Target, a thioredoxin from Eubacteriales: MISVITGETFENEVIKSKEPVLVDFFATWCGPCKMVGPVLEKLSDDYSGKVKFTKLDIDKAEQLAIKHNVFSVPSMLIFKNGEEVGRIVGALPPTEISKKIDELI

Starting binder, an antibody Fv: VH: EVQLVESGGGLVQPGGSLRLSCAASGFTFDSYLLHWVRQAPGKGLEWVAGIIFDTGKTYYADSVKGRFTISADTSKNTAYLQMNSLRAEDTAVYYCARPSDDDDYGLAYWGQGTLVTVSS VL: DIQMTQSPSSLSASVGDRVTITCRASQDNEYNFAWYQQKPGKAPKLLISWANRLQSGVPSRFSGSGSGTDFTLTISSLQPEDFATYYCQQHQLVIFTFGQGTKVEIK

In silico complex, binder last:
């Protein structure tokens, strides 16, 4: 299960997290976001205890999207110790997403 | 077949108003984006405005901000561009356009355009 | 606030030539680049999205490449129906910016 975060909870859920966090910046109007969502739900189980999976609706947190230079959706930003260590832009197959996560954690 | 058809263009005096329509067929305005793009005679393409139907949030180019309003009526499958305080530099062919459902990285569907002429 | 510099502004070429058009953005928006073809009196036609994703029905002689701020449209063997004006486009979510266009004329 991927938890939904907001501009109000981002600091505590992402920046202050002791484990790495993947944040899926998405929008409800975004076709590719609908395709990647189920992939991330499955991956979140595979990374239980290793990476915390979250998602954030950019239309409800525009200032965060701007601050983090999210120019397209989906964008999966990976945070470690409160800092972005990498990102995945666009819909990718599960194996490519896993490979990128493994490289960054 | 997916189609977008603009209408409402014409001749208008500076300072006047005009309302453009973009009628859709072959799909319903649902949870997606629609844009207006204009092209002055002999010039390039200029993005004018966009709307997100989920939130109703609208975005405008600086050149039209405060004068133009984009809106939609989903029951009529129609989007609108209300243009107020028109200026000579607003003279252009106005297109409505939108992405396909599976690719938000470009404008796959375009109408034929409607000409707006702002002249004394 | 993105600025797009497209070059050249025009070019002349013969049927069969390889044609290259470049576009530079003032800001890196990942692969949010698209290319359009426009013939006189017609609406633009999307050729390429996501920098290199060829749209359905577009001939394979068209290709896109690039990353960061520098992107290229290539026509590998120019055909008579390819003389037109070409536009690059980048976007930040719902805000779009077009290059000024490149007119391709047949010698």
């Amino acid at each position: 299960m991927i938890s939904v975060i907001t501009g109000e909870t981002f600091e505590n859920e992402v920046i202050k997290s002791k484990e790495p966090v993947l944040v899926d910046f998405f929008a409800t109007w975004c076709g590719p976001c609908k395709m990647v969502g189920p992939v991330l739900e499955k991956l979140s189980d595979d990374y239980s205890g290793k990476v915390k999976f979250t998602k954030l609706d950019i239309d409800k947190a525009e200032q965060l999207a701007i601050k983090h230079n999210v120019f397209s959706v989906p964008s999966m930003l990976i945070f470690k110790n409160g800092e972005e260590v990498g990102r995945i832009v666009g819909a990718l197959p599960p194996t490519e997403i896993s490979k990128k996560i493994d490289e960054l954690i | 077949e997916v189609q977008l058809v603009e209408s409402g263009g014409g001749l208008v005096q500076p300072g006047g108003s005009l309302r453009l329509s973009c009628a859709a067929s072959g799909f319903t305005f649902d949870s997606y984006l629609l844009h207006w793009v204009r092209q002055a005679p002999g010039k390039g393409l200029e993005w004018v405005a966009g709307i997100i139907f989920d939130t109703g949030k609208t975005y405008y180019a600086d050149s039209v901000k405060g004068r133009f309003t984009i809106s939609a009526d989903t029951s009529k499958n129609t989007a609108y561009l209300q243009m107020n305080s028109l200026r000579a530099e607003d003279t252009a062919v106005y297109y409505c356009a939108r992405p396909s459902d599976d690719d938000d990285y470009g404008l796959a569907y375009w109408g034929q355009g409607t000409l707006v002429t702002v002249s004394s | 606030d993105i600025q797009m510099t497209q070059s050249p502004s025009s070019l002349s070429a013969s049927v069969g030539d390889r044609v290259t058009i470049t576009c530079r953005a003032s800001q890196d928006n990942e692969y949010n680049f698209a290319w359009y073809q426009q013939k006189p009196g017609k609406a633009p036609k999307l050729l390429i999205s996501w920098a290199n994703r060829l749209q359905s029905g577009v001939p394979s002689r068209f290709s896109g490449s690039g990353s960061g701020t520098d992107f290229t449209l290539t026509i590998s063997s120019l055909q008579p129906e390819d003389f037109a004006t070409y536009y690059c486009q980048q976007h930040q979510l719902v805000i779009f910016t077009f290059g000024q266009g490149t007119k391709v004329e047949i010698k």

The site spans the target's Thr28 to Pro32, helical Ile58, Asp59 and Glu62, the Phe71 to Pro74 loop, and Arg87 to Ala91. Binder residues are marked HC (heavy chain) or LC (light chain) and numbered sequentially along each chain; unmarked residues are the target's. Every structure and outcome here is computed, not measured. The baseline is the best design so far, initially the starting binder.

## Design 1

Would LC Gln92Asn with LC Leu93Tyr, both in CDR-L3, change binding?

Result: Yes, predicted binding is far weaker. In the baseline, LC Gln92 rests against Phe71, while LC Leu93 contacts Ile58, Phe71 and Ser72 and forms a backbone hydrogen bond with Phe71. One side chain shortens and its neighbour grows, but no reliable pose emerges to show the consequences.

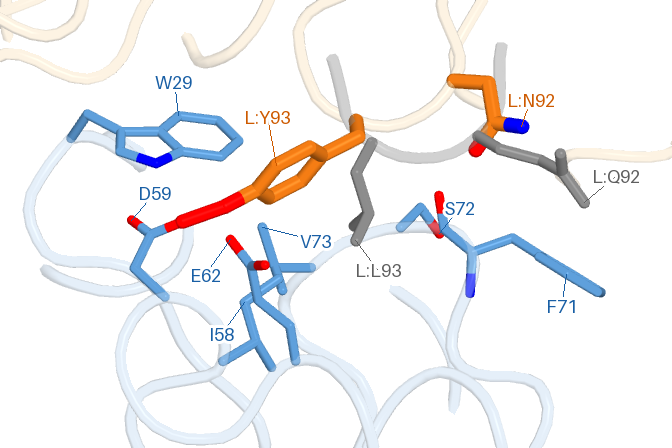
LC Leu93Tyr and LC Gln92Asn near Ile58 and Phe71, with old side chains gray, new ones orange and target residues blue. Only one of the repeated predictions is pictured each time, with dashes for its possible hydrogen bonds; only those that persist from model to model count as bonds in the text.

## Design 2

Do HC Tyr32Trp and HC Leu33Ala, in CDR-H1, help or harm?

Result: They harm predicted binding badly. HC Tyr32 grazes Trp29 and HC Leu33 packs against it. The new pose is uncertain, though alanine plausibly leaves the indole ring less covered.

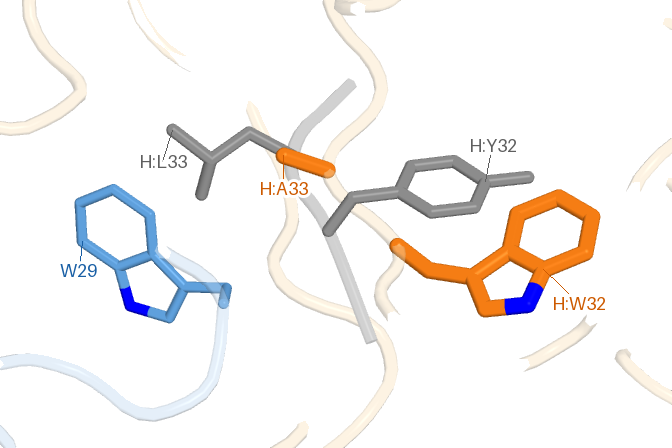
HC Tyr32Trp and HC Leu33Ala beside Trp29.

## Design 3

How does HC Tyr105Gln (CDR-H3) with LC Gln92Asn stack up against the baseline?

Result: Behind it, in the prediction. The mutations replace an aromatic residue that hydrogen-bonds to the Val73 backbone and shorten a contact with Phe71. Without a dependable pose, neither can be singled out.

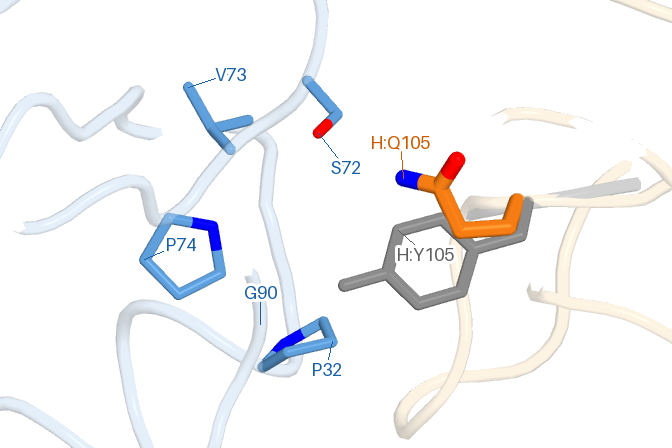
HC Tyr105Gln near Pro32, Val73 and Gly90.

## Design 4

Does HC Asp101Gln (CDR-H3) with LC Leu93Gln strengthen binding?

Result: No, modelled binding gets much weaker. HC Asp101 only brushes Gly31, whereas LC Leu93 lies against Ile58 and Phe71. A polar amide may suit those hydrophobic neighbours poorly, but the new arrangement is unresolved.

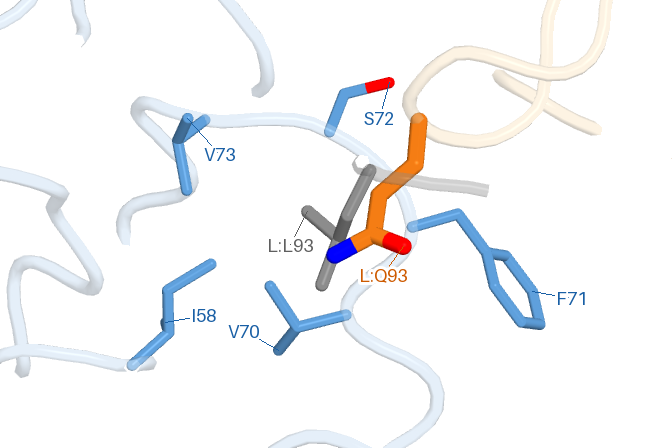
LC Leu93Gln near Ile58, Phe71 and Ser72.

## Design 5

How do HC Tyr105Gln and LC His91Met (CDR-L3) change binding?

Result: They are predicted to erode it severely. Flexible chains replace rings at the Val73 contact and at a glancing contact with Phe71. Both designs with HC Gln105 lack a trustworthy pose, but each carries a second mutation.

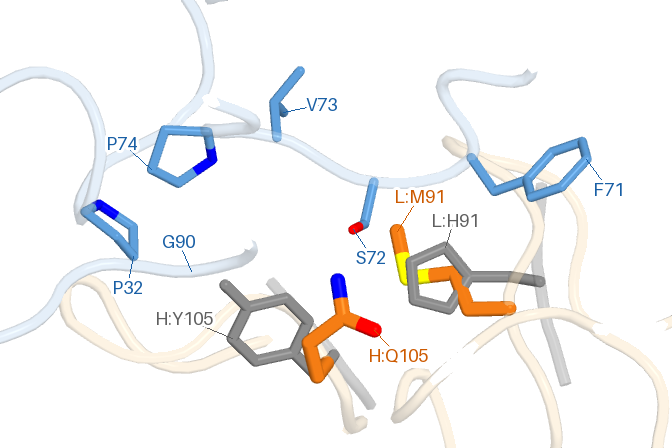
HC Tyr105Gln and LC His91Met near Phe71, Ser72 and Val73.

## Design 6

What do HC Ser31Ala (CDR-H1) and LC Asn32Pro (CDR-L1) do to affinity?

Result: They lower predicted affinity. The original residues hydrogen-bond to the backbones of Thr28 and Phe71, respectively. Neither new side chain can do that, a possible explanation, although the pose is too uncertain to check.

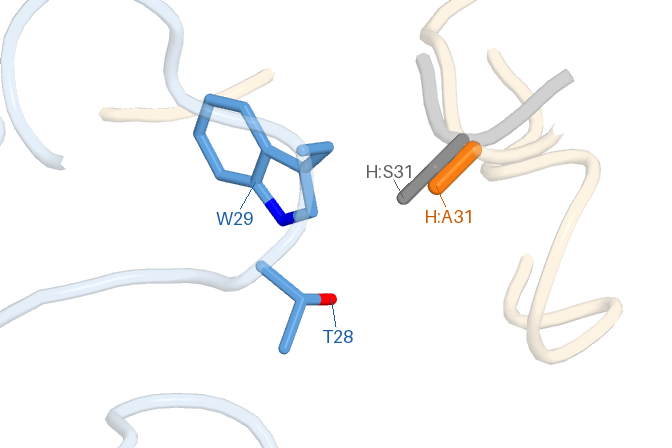
HC Ser31Ala beside Thr28 and Trp29.

## Design 7

Would HC Tyr32Gly with HC Tyr105Thr make the binder bind any differently?

Result: No, predicted binding is essentially the same. HC Gly32 skims Trp29 as the tyrosine did. HC Thr105 loses the Val73 bond, while HC Asp54 in CDR-H2 settles against Trp29, perhaps compensating. Neither tyrosine appears indispensable, and the starting binder remains the baseline.

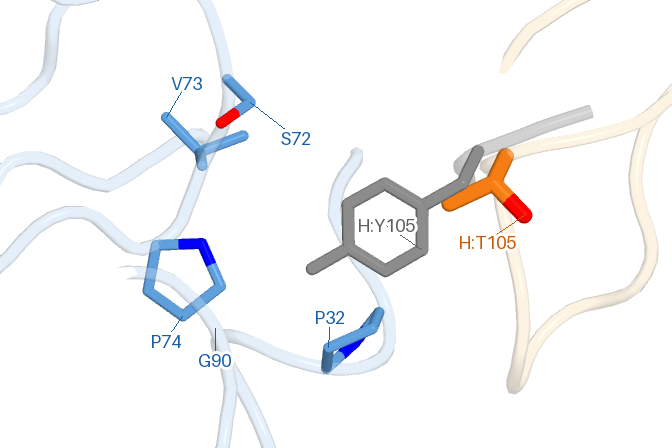
HC Tyr105Thr near Pro32, Ser72 and Val73.

## Design 8

Do HC Asp104Asn (CDR-H3) and LC Leu93Tyr help or harm?

Result: They help predicted binding, and both enter the baseline. HC Asp104 contacted Cys30; the neutral asparagine also reaches Trp29 and Pro32 and hydrogen-bonds to the Val73 backbone. LC Tyr93 keeps Ile58 and the Phe71 backbone bond, trades packing on Phe71 and Ser72 for Trp29 and Val73, and hydrogen-bonds to Asp59. Nearby, LC His91 gains a bond to Ser72 and LC Asn32 loses its bond to Phe71.

Shedding a charge and adding a hydroxyl-tipped ring both plausibly suit this largely nonpolar surface. Design 1 shows, however, that the tyrosine's effect cannot be assumed in other combinations.

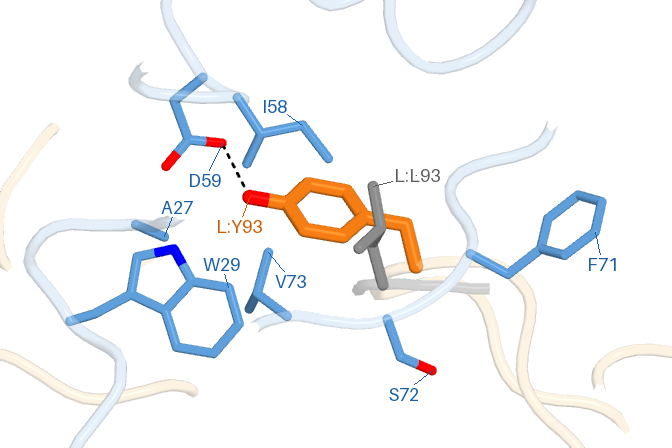
LC Leu93Tyr among Trp29, Ile58, Asp59 and Val73.

## Design 9

How does LC Phe33Leu (CDR-L1) with LC Gln92Asn compare with the baseline?

Result: It comes out ahead in the prediction, and both mutations are kept. The contacts do not explain why: LC position 33 has no lasting target contact either way, and LC Asn92 touches Phe71 more lightly than glutamine did. Design 1's two mutations now coexist in a favoured design, so context evidently matters.

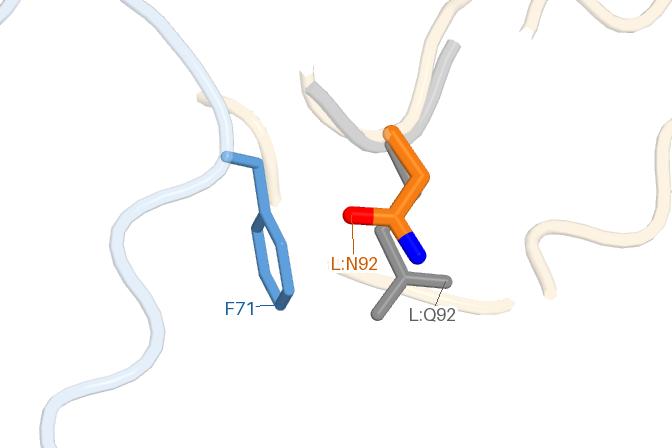
LC Gln92Asn beside Phe71.

## Design 10

Does HC Ser31Thr with LC Tyr93Asn strengthen binding?

Result: No, computed binding is far weaker. HC Thr31 turns light touches into packing on Thr28 and Trp29 and a hydrogen bond to Lys34. LC Asn93 gains a bond to the Ser72 backbone but loses Val73 packing and the bonds to Trp29 and Asp59; LC His91 also releases Ser72. Losing the tyrosine's reach may outweigh the gains.

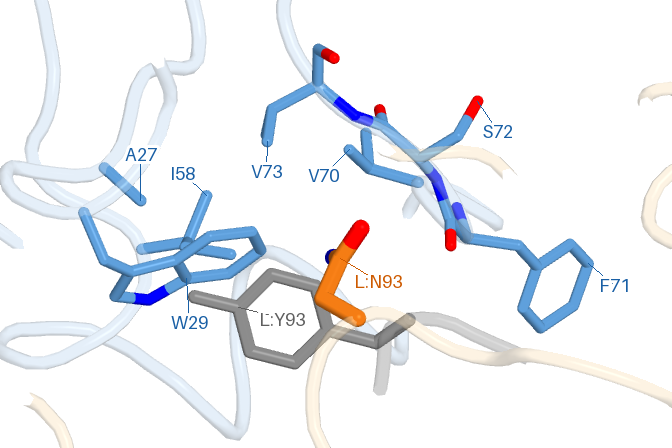
LC Tyr93Asn near Trp29, Ile58 and Ser72.

## Design 11

How does LC His91Gln alone change binding?

Result: It boosts predicted binding and joins the baseline. Glutamine gives up histidine's hydrogen bond to Ser72 and merely grazes Phe71. HC Asn104 loses its Val73 bond, HC Tyr105 exchanges packing on Ser72 for Pro32, and LC Asn92 closes on Phe71. The gain belongs to this one mutation and may come from letting neighbours settle better.

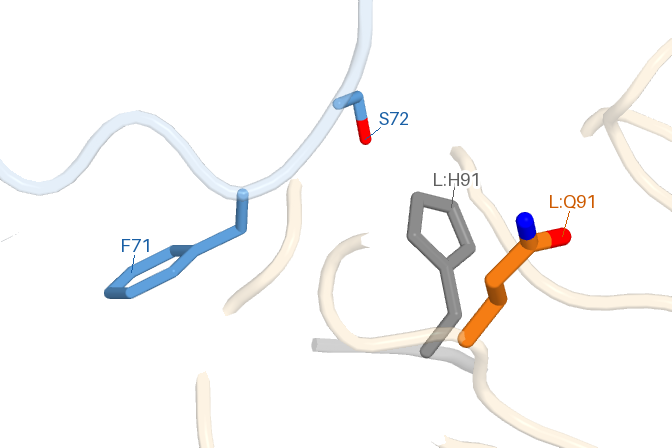
LC His91Gln beside Phe71 and Ser72.

## Design 12

What do the reversions LC Gln91His and LC Tyr93Leu do to affinity?

Result: They lower expected affinity. Histidine only brushes Phe71 and Ser72. Leucine returns to packing on those two but gives up Trp29, Val73 and the Asp59 bond. This fits a preference for tyrosine, though undoing Design 11 could itself account for the drop.

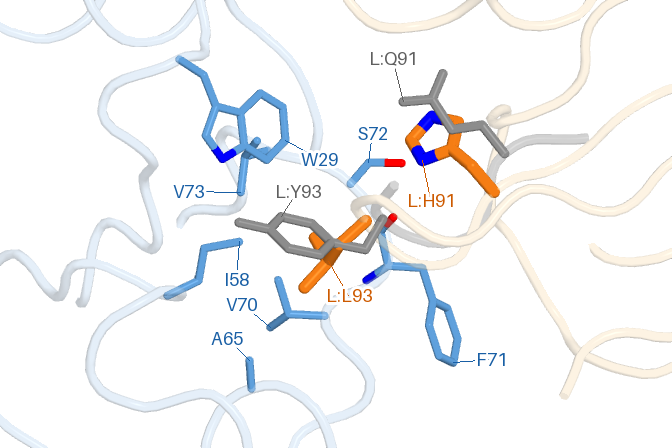
LC Tyr93Leu and LC Gln91His near Trp29, Ile58 and Phe71.

## Design 13

Would HC Phe29Asp (CDR-H1) with HC Tyr105Trp alter binding?

Result: Yes, predicted binding is stronger, and both are carried forward. HC position 29 stays out of steady contact. HC Trp105 keeps Pro32 and the Val73 backbone bond and extends to Gly90, where the absence of a side chain plausibly makes room for a broad ring. LC Glu30 regains its original salt bridge with Arg87, LC Asn32 packs against Ser72, and LC Tyr93 bonds to Glu62. An indirect contribution from HC Asp29 remains possible.

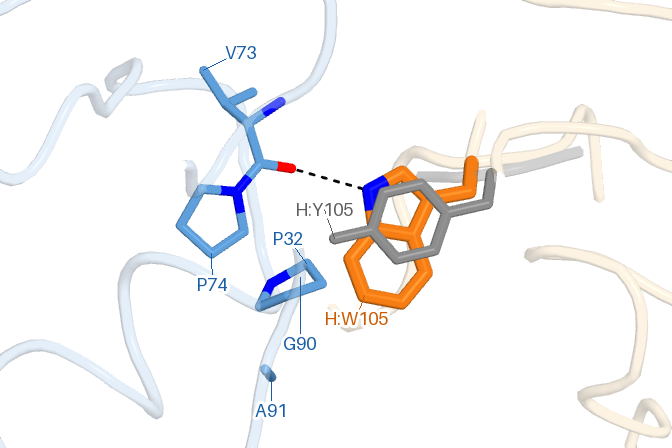
HC Tyr105Trp near Pro32, Val73 and Gly90.

## Design 14

Do HC Lys57Ser (CDR-H2) and LC Glu30Arg (CDR-L1) help or harm?

Result: They do great harm to modelled binding. Serine loses the lysine's salt bridge with Glu62 and its bond to the Asp59 backbone. Arginine keeps Val89 but puts a positive charge where glutamate paired with Arg87. Light-chain packing on Phe71 and Ser72 also thins. The two broken charge pairs are the likely cause.

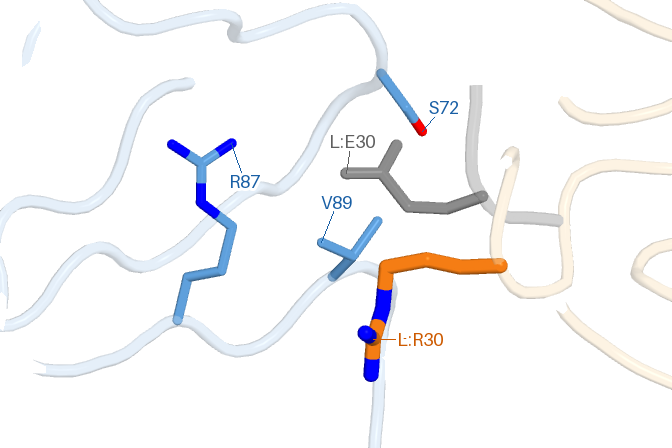
LC Glu30Arg near Arg87 and Val89.

## Design 15

Where does HC Tyr59Phe (CDR-H2) with HC Asn104Tyr stand against the baseline?

Result: Behind it on predicted binding. Lacking the hydroxyl, HC Phe59 loses both the hydrogen bond and the packing with Glu62. HC Tyr104 keeps Trp29 and Cys30 and adds packing and a hydrogen bond at Val73. However, the bond from HC Lys57 to Asp59 and the Arg87 salt bridge disappear, and these polar losses may dominate.

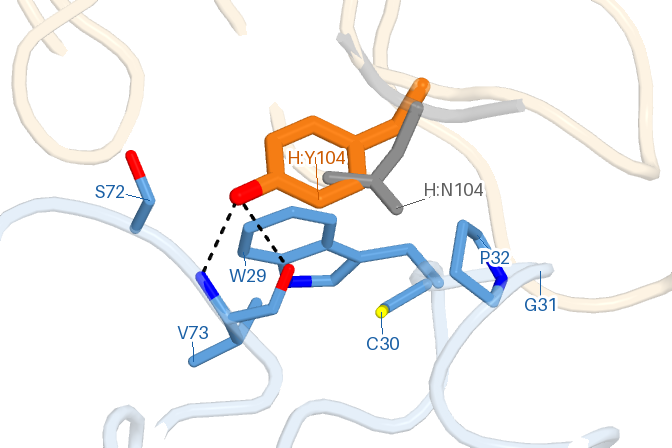
HC Asn104Tyr near Trp29, Cys30 and Val73.

## Design 16

Does HC Asn104Thr with LC Asn29Ile (CDR-L1) strengthen binding?

Result: No, predicted binding weakens. Threonine retains Trp29 and Cys30 and adds Pro32. Isoleucine cannot reproduce the amide's bond to Ser72, and it leaves Phe71 too. Neighbouring light-chain contacts with Phe71, Ser72 and Arg87 fall away, suggesting that this side of the interface loosens.

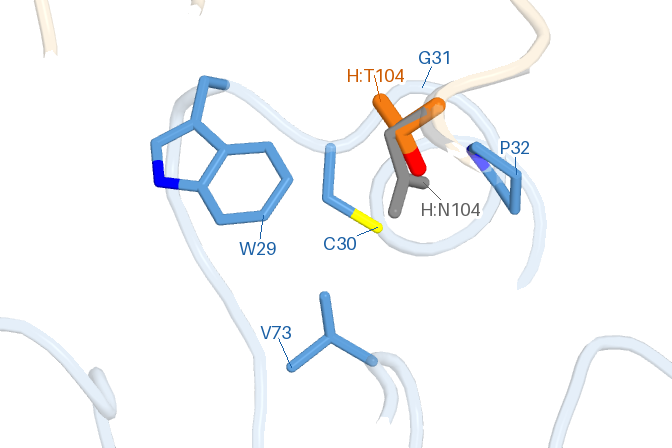
HC Asn104Thr near Trp29, Cys30 and Pro32.

## Design 17

How do HC Asp54Lys and LC Asn32Ser change binding?

Result: They sharply erode computed binding. Lysine loses the aspartate's faint contact with Thr28, and HC Ser31 lets go of Thr28 as well. The shorter LC Ser32 only grazes Ser72, where asparagine packed and hydrogen-bonded. HC Asn104 shifts from Cys30 toward Pro32 and Val73, apparently without making up for these losses.

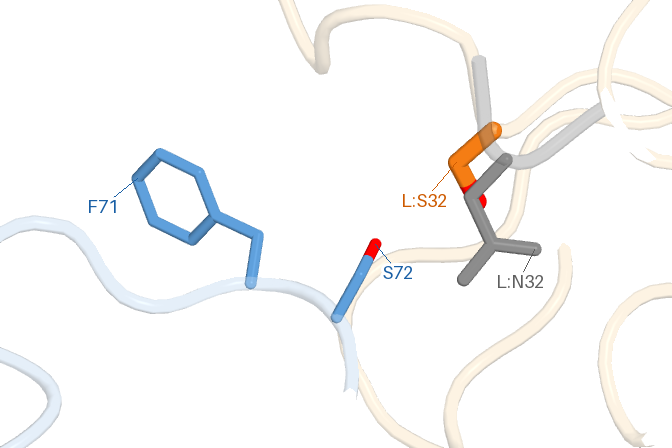
LC Asn32Ser beside Phe71 and Ser72.

## Design 18

What do HC Ser31Arg and LC Asn92Asp do to affinity?

Result: They lower predicted affinity steeply. Arginine still lies against Thr28 but lacks serine's hydrogen bond. Aspartate slips to a light touch on Phe71, whose ring is probably a poor neighbour for a negative charge. The Arg87 salt bridge and the bond from LC Tyr93 to Glu62 also go, despite new bonds to Val73 and Trp29.

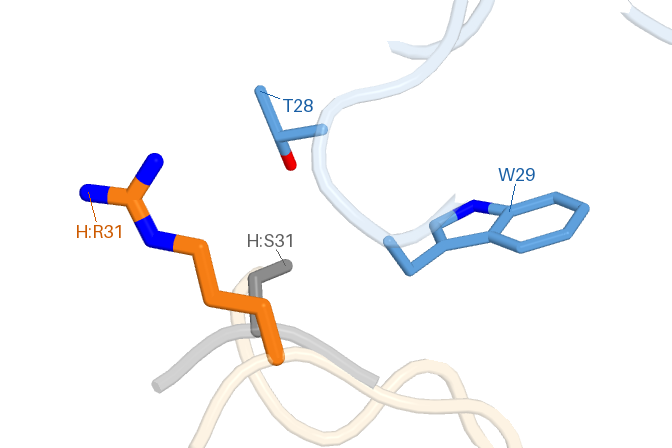
HC Ser31Arg beside Thr28 and Trp29.

## What the target wants

The best overall is Design 13, with a confidently modelled interface and far better predicted binding than the start. It carries HC Phe29Asp, HC Asp104Asn, HC Tyr105Trp, LC Phe33Leu, LC His91Gln, LC Gln92Asn and LC Leu93Tyr.

Its sequence: VH: EVQLVESGGGLVQPGGSLRLSCAASGFTDDSYLLHWVRQAPGKGLEWVAGIIFDTGKTYYADSVKGRFTISADTSKNTAYLQMNSLRAEDTAVYYCARPSDDDNWGLAYWGQGTLVTVSS VL: DIQMTQSPSSLSASVGDRVTITCRASQDNEYNLAWYQQKPGKAPKLLISWANRLQSGVPSRFSGSGSGTDFTLTISSLQPEDFATYYCQQQNYVIFTFGQGTKVEIK

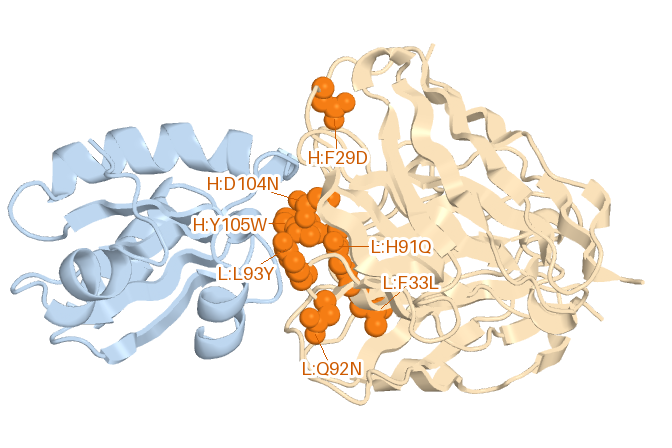
The final complex, with the target pale blue, the binder pale orange and side chains that differ from the start as orange spheres.

The predictions favor surrounding Trp29 with hydrophobic HC Leu33, HC Ile52 and LC Val94, plus neutral HC Asn104. They favor large aromatics too: HC Trp105 across Pro32 and Gly90, LC Trp50 on Val89 and Gly90, and LC Tyr93 against Trp29 and Ile58, its hydroxyl available to Asp59 and Glu62.

Around these, the favoured designs keep matched polar partners: HC Lys57 and HC Tyr59 for Glu62, LC Glu30 for Arg87, and small HC Ser31 for Thr28. The Phe71 and Ser72 loop is best served by neutral amides at LC positions 29, 32, 91 and 92.

The predictions argue against breaking the charge pairs, shrinking LC Tyr93, removing polar groups that face Ser72 or Glu62, and putting a negative charge beside Phe71. Most of these preferences are inferred from paired mutations, and an added hydrogen bond alone is no assurance of better predicted binding.